Binder design against a carrier domain from Holophagaceae

The target is a carrier domain-containing protein from the bacterial family Holophagaceae, and its sequence here may be one domain of a longer chain. The site is a largely helical surface, with exposed nonpolar side chains bordered by polar and acidic ones.

Target sequence: MDVFYQKLREILECEDVRRDSDIGDFENWDSLGVLTILAMIDSEYKVALSSEEFLTVRRVGDLEDLLRAKLGR

Starting design, a 94-residue minibinder: SVSSSETERELKRMIIELRVQFVTENPSEELYELLQELKKARREGDEEAFLEVMRQLKEQFKDSEKFGILLEIIAAEFRNDREAAFAVLKELLQ

Computed backbone of the complex, before any changes:
């Protein structure tokens, strides 16, 4: 998952992205940012999250957990 | 206040739905690359580059009404015009 966090830091333009980071703290967690994150996940992992699943995300770790579940890891 | 808070949550949900549905229907490395270019143009304040990438996205995905709505929201966010972004979303709730 190091690549996942590396890509998130690039997209969110923030060095401090940790599992316990609150998504509300990121200025770049906006319409363009989230669309880019979803496109990254599709490109890197070939995973599609439902809107219902994505709506449960409050911390970065929640998104990581969803990704791991889809990958069977 | 509860009604206003519920409306805001509903709008956020709709934006997420539009984004998820669009990516699911149009899986493409080209989309990711164009979005990265769009983010770069926004970060640099390069309005001309931003509009050019927006034009390419609009042309490539012109058959997706939902993506057109997303582009309008993104353009409004670039201008820091939250009222315009909110207005686009309100039309979807009617």

At the outset, binder helix 1 lies against the target's Val34, Leu35, Leu38, Phe54 and Leu55. Helix 2 runs from the target's Ser43 past Leu32 to Glu13, and helix 4 meets Ser31 and Leu32. All structures and effects on binding described here come from a predictive model, not from experiments. Each step makes replacements in the current lead, the best design so far, and is judged against it.

Step 1. R19K/I74V leaves predicted affinity about the same. In binder helix 1, Lys19 keeps arginine's contacts with the target's Ser31, Val34 and Leu35, but loses the hydrogen bond to the Asp30 backbone. In helix 4, Val74 still reaches the target's Leu32. Both replacements preserve the side chain's character, which probably explains the tolerance. The starting design remains the current lead.

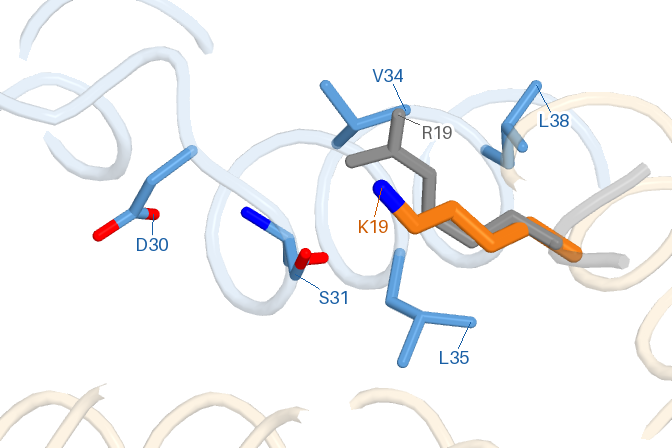
R19K, with the old side chain in gray, the new one in orange, and target residues including Asp30, Ser31, Val34 and Leu35 in blue. Dashes in these pictures mark polar contacts in a single prediction; the discussion ignores those that don't recur across predictions.

Step 2. L35Q/L38V is far inferior by the score. In helix 2, the binder's Leu35 rests on the target's Leu35 and Thr36, and the binder's Leu38 on the target's Leu32. The variant yields no reliable model of the complex. Making one leucine polar and shortening the other plausibly disrupts a hydrophobic contact area, though their shares cannot be separated.

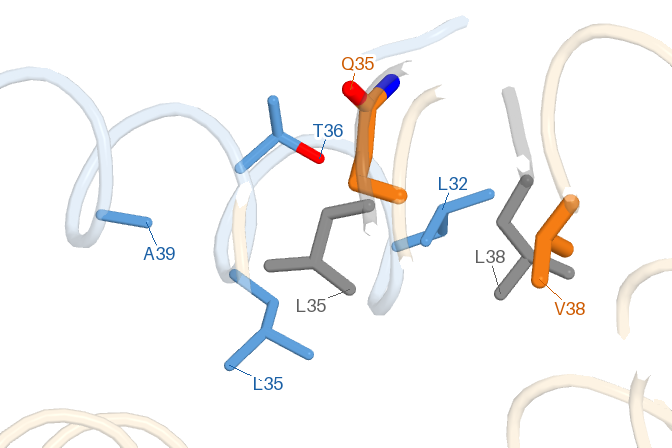
L35Q/L38V beside the target's Leu32, Leu35, Thr36 and Ala39.

Step 3. With V23A/E77D, predicted affinity falls. Ala23 in helix 1 keeps the target's Leu38 but no longer reaches Asp42. In helix 4, Glu77 hydrogen bonds to both the side chain and backbone of the target's Ser31, whereas Asp77 keeps only the side-chain bond. Both new residues are shorter, so lost reach is a likely cause.

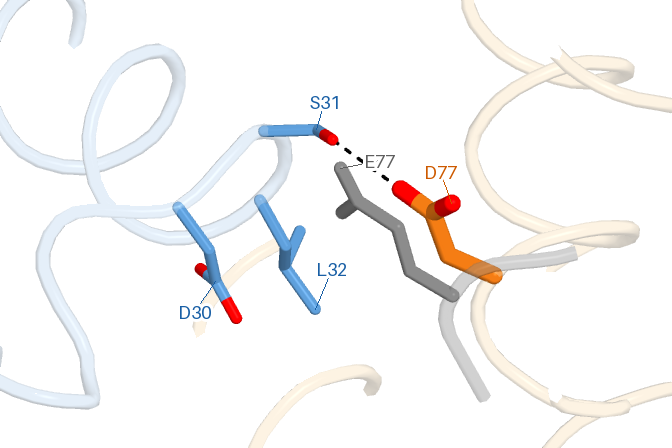
E77D near the target's Asp30, Ser31 and Leu32.

Step 4. R13Q/P27L is inferior by the score. Gln13 in helix 1 lies against the target's Leu55, as arginine does. Pro27, in the following loop, only grazes the target's Asp42, while Leu27 contacts both Ala39 and Asp42. These contacts do not explain the decline, but removing proline may loosen the loop.

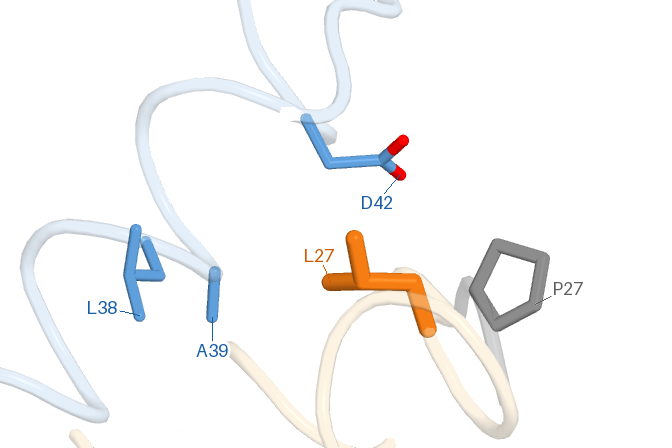
P27L with the target's Leu38, Ala39 and Asp42.

Step 5. Predicted affinity falls sharply with R42T/I74K, and the model finds no convincing binding arrangement. The pair removes the binder's Arg42, which forms a salt bridge with the target's Asp30, hydrogen bonds to Asn28 and touches Leu32. It also puts a charge at position 74, where isoleucine meets that same leucine. Burying lysine could be costly, but neither replacement is isolated.

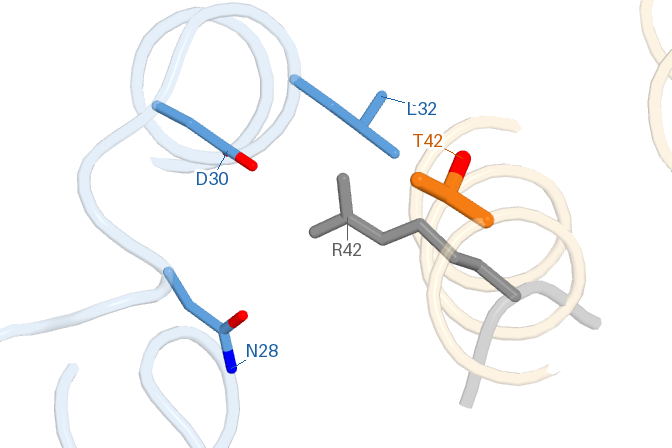
R42T facing the target's Asn28, Asp30 and Leu32.

Step 6. E77L on its own lowers predicted affinity. Leucine cannot make glutamate's hydrogen bonds to the target's Ser31 and scarcely reaches that residue. The bonds therefore appear to be worth more than relief from the like charge of the target's nearby Asp30.

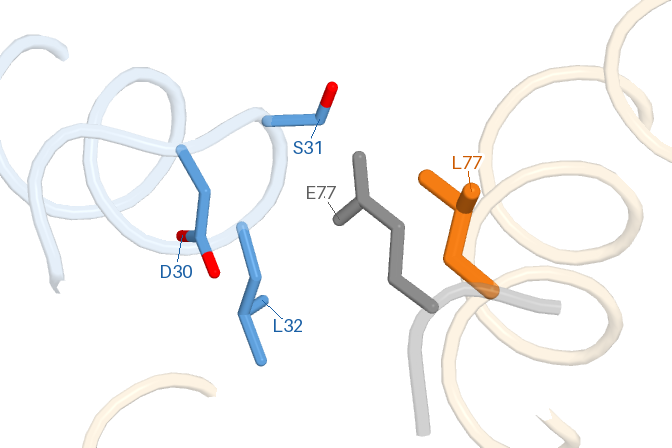
E77L beside the target's Asp30, Ser31 and Leu32.

Step 7. E29D/R42D is superior by the score and becomes the current lead. Early in helix 2, Glu29 hardly meets the target, but Asp29 hydrogen bonds to its Ser43 and forms a salt bridge with Lys46. The binder's Ser28 backbone also gains a bond to the target's Asp42, and the binder's Lys39 one to Asn28. The binder's new Asp42 gives up arginine's contacts and sits near the like-charged target Glu13. Position 29 thus looks the likelier source of the gain, although the two are not tested apart.

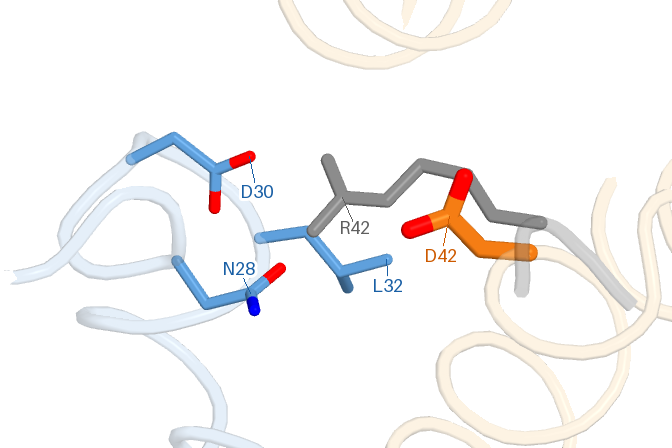
R42D with the target's Asn28, Asp30 and Leu32.

Step 8. L35N causes a large fall in predicted affinity, leaving no dependable model of the complex. A small polar amide replaces the binder leucine that covers the target's Leu35 and Thr36. This single change, consistent with the glutamine variant of step 2, suggests that the position needs a hydrophobic side chain.

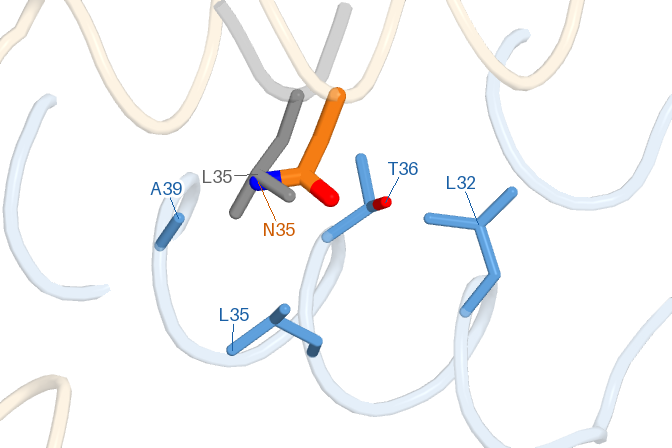
L35N opposite the target's Leu32, Leu35, Thr36 and Ala39.

Step 9. I74A is inferior by the score. The binder's Ile74 touches the target's Ser31 and Leu32, whereas alanine holds no lasting contact. The binder's Lys39 also loses its bonds to the target's Ile11 backbone and Glu13. Since valine is tolerated in step 1, the position seems to need enough nonpolar bulk to reach Leu32.

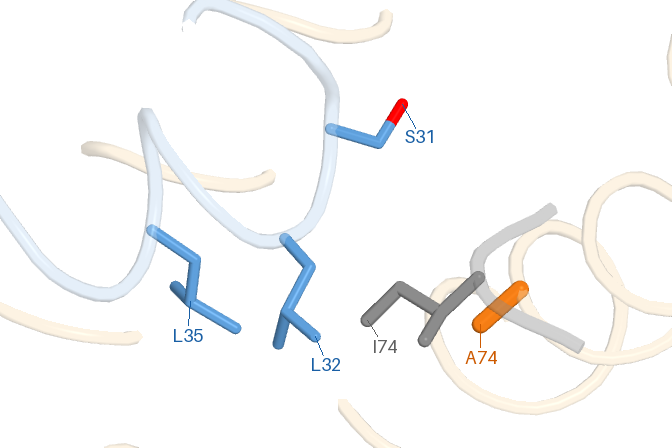
I74A near the target's Ser31, Leu32 and Leu35.

Step 10. For V23S/K39A, predicted affinity falls steeply. Ser23 loses valine's contact with the target's Leu38. In helix 2, Lys39 lays its hydrocarbon stem on the target's Leu32 and Thr36, while its amino group binds the Ile11 backbone, Asn28 and Glu13. Alanine does almost none of this, making it the stronger suspect, though the binder's Arg19 also loses contacts.

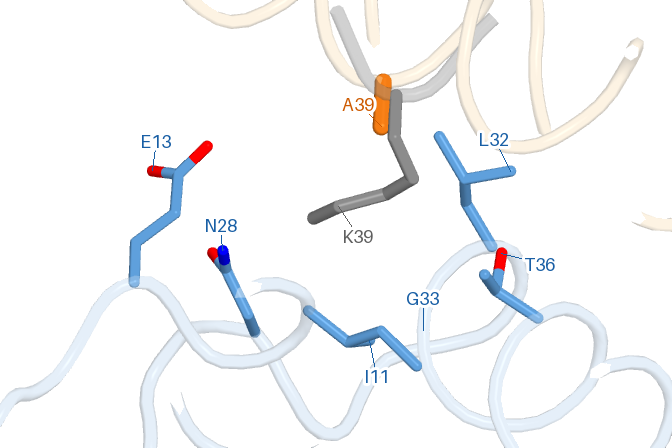
K39A among the target's Ile11, Glu13, Asn28, Leu32 and Thr36.

Step 11. R19N/Y32Q proves inferior by the score. Asn19 keeps the target's Val34 and Leu35 but loses Asp30 and Ser31. In helix 2, the Tyr32 ring spreads over the target's Thr36, Ala39, Met40 and Ser43, whereas Gln32 reaches only Ser43. Its new hydrogen bond there may be poor compensation for that broad coverage.

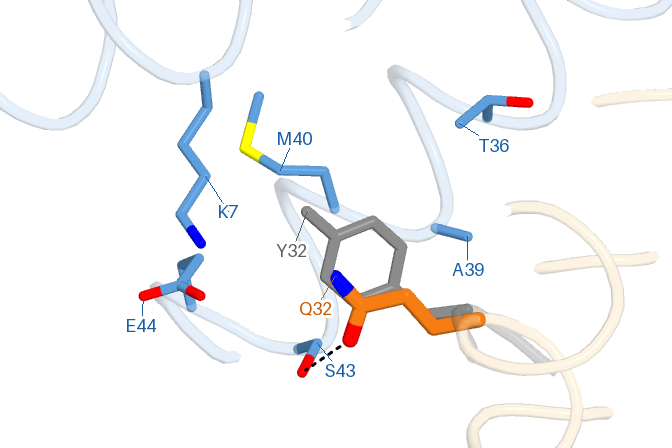
Y32Q with target residues including Thr36, Ala39, Met40 and Ser43.

Step 12. F22V/K39F lowers predicted affinity greatly. Position 22 in helix 1 only brushes the target's Leu35 with either residue. Phe39 fits against the target's Ile11, Asn28, Leu32 and Gly33 but makes none of lysine's polar bonds. Bulk apparently cannot substitute for the amino group, although losing Phe22 could also disturb the binder's fold.

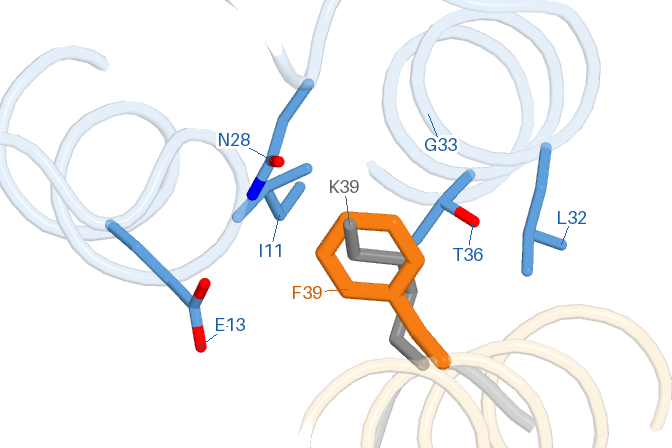
K39F beside the target's Ile11, Glu13, Asn28, Leu32 and Gly33.

Step 13. R19V/V23S is about level with the current lead by the score and is not retained. Val19 keeps the target's Val34 and Leu35 without arginine's bond to the Asp30 backbone, and this time Ser23 touches Leu38. Neither original residue seems essential, which points toward K39A in step 10 and Y32Q in step 11 as the more damaging partners.

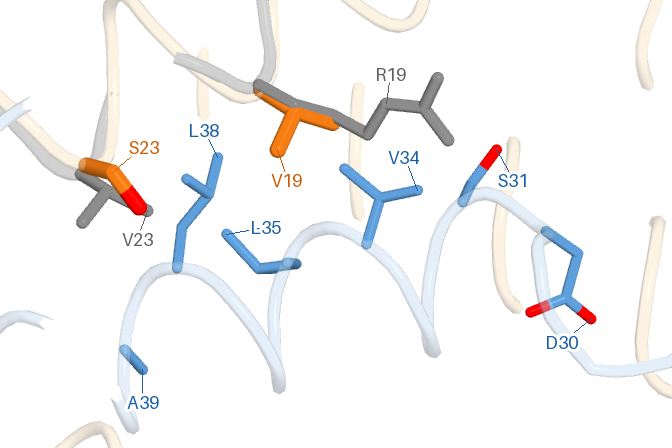
R19V/V23S with target residues including Asp30, Val34, Leu35 and Leu38.

Step 14. K39Y/E77F is much inferior by the score, and no trustworthy complex emerges. Aromatic rings displace both the binder lysine that pairs with the target's Glu13 and the glutamate that bonds to its Ser31. Removing two sets of polar interactions together plausibly accounts for the size of the loss.

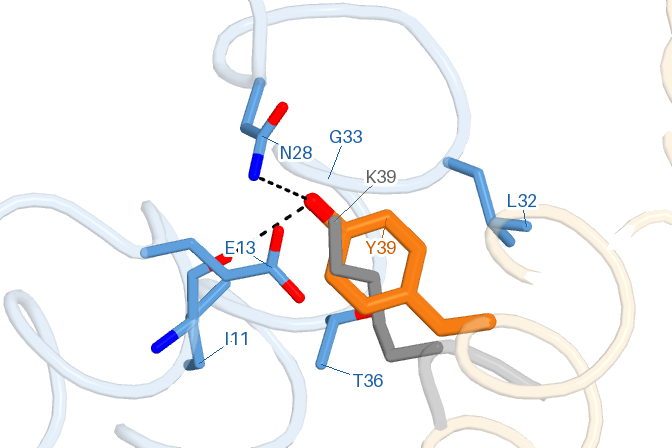
K39Y near the target's Ile11, Glu13, Asn28 and Leu32.

Step 15. Predicted affinity rises with T24E/R82K, and both replacements enter the current lead. Thr24 in helix 1 skims the target's Ala48 and Leu49, while Glu24 has no persistent contact. Position 82 in helix 5 has none before or after. The only new feature, the binder's Glu17 approaching the target's Glu52, should be repulsive, so the contacts leave this gain unexplained.

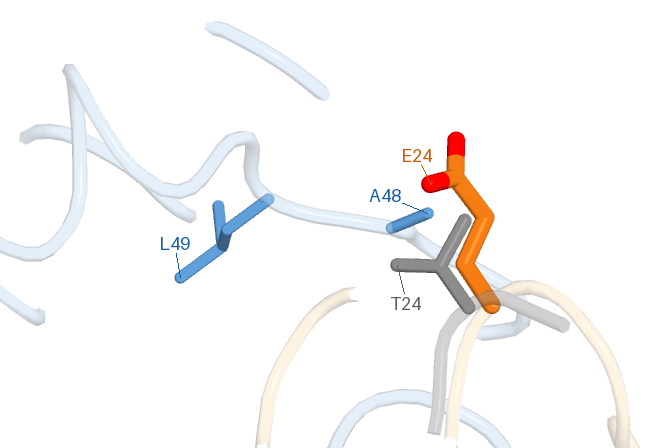
T24E beside the target's Ala48 and Leu49.

Step 16. Under K39N/L70E, predicted affinity falls. Asn39 trades lysine's whole network for a hydrogen bond to the target's Thr36, while the binder's Arg43 takes up a salt bridge with Glu13. That substitute may soften the loss. In helix 4, Glu70 touches the target's Leu35 as leucine does, but brings a charge to a nonpolar surface. Either replacement could contribute.

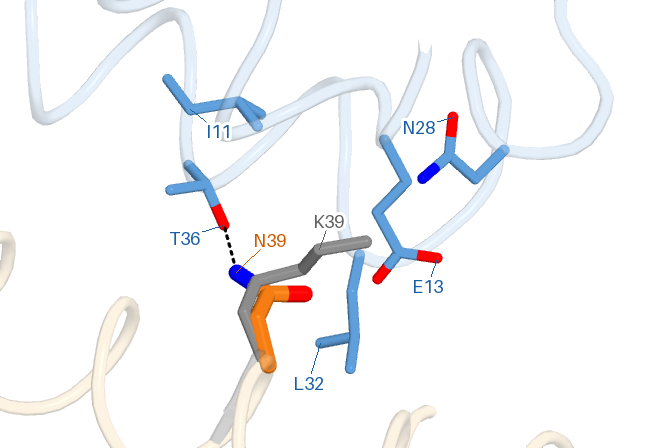
K39N with the target's Ile11, Glu13, Asn28, Leu32 and Thr36.

Step 17. P27L, now alone, is far inferior by the score. Leucine makes fuller contact with the target's Asp42, yet the binder's Asp29 loses its salt bridge to Lys46, and its Tyr32 loses Thr36. Proline restricts the backbone and probably helps position the start of helix 2, which would also fit step 4.

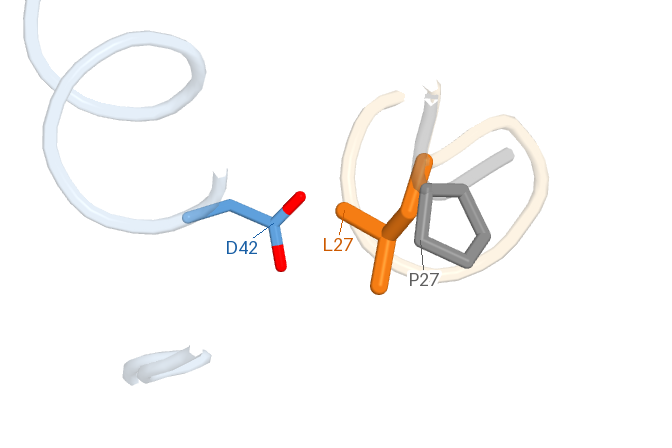
P27L next to the target's Asp42.

Step 18. E17Y raises predicted affinity and is carried forward. In helix 1, Glu17 touches the target's Ser51 but lies close to the negative Glu52. Tyrosine keeps Ser51, adds contact with Leu55 and hydrogen bonds to Glu52. The gain belongs to this single replacement, and likely comes from exchanging a repulsion for a bond while covering more nonpolar surface.

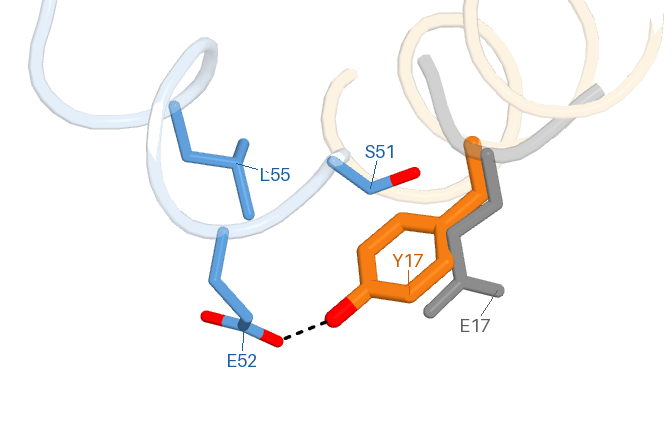
E17Y with the target's Ser51, Glu52 and Leu55.

The best design overall carries E17Y/T24E/E29D/R42D/R82K. It is far superior to the starting design by the score, and its interface is predicted with confidence.

Final design: SVSSSETERELKRMIIYLRVQFVEENPSDELYELLQELKKADREGDEEAFLEVMRQLKEQFKDSEKFGILLEIIAAEFRNDKEAAFAVLKELLQ

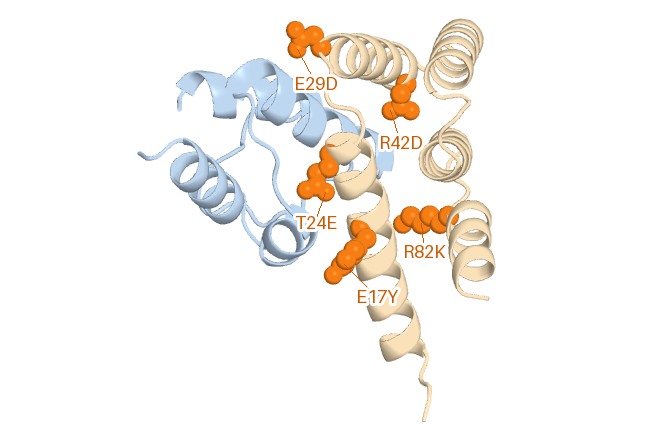
The whole final complex, with the target in pale blue, the binder in pale orange, and side chains that differ from the start as orange spheres.

The predictions favor a hydrophobic center over the target's Leu32, Leu35 and Thr36. The binder supplies it with Leu35, Leu38 and a branched nonpolar residue at position 74, while its Tyr32 extends the coverage to the target's Met40. Binder Ile16 and Val20 cover the target's Phe54, though neither position is varied.

Around this center, the predictions favor polar groups with the right reach: binder Lys39 for the target's Glu13 and Ile11 backbone, Glu77 for Ser31, Tyr17 for Glu52 and neighboring Leu55, and probably Asp29 for Ser43 and Lys46. Binder positions 19 and 23 appear more permissive, and a salt bridge from position 42 to the target's Asp30 is dispensable when Asp29 is present.

The models argue against a polar residue at binder position 35, alanine at 74 and leucine in place of Pro27. They also disfavor every variant that gives up Lys39 or Glu77, so the hydrogen bonds of these two residues are best not traded for hydrophobic bulk.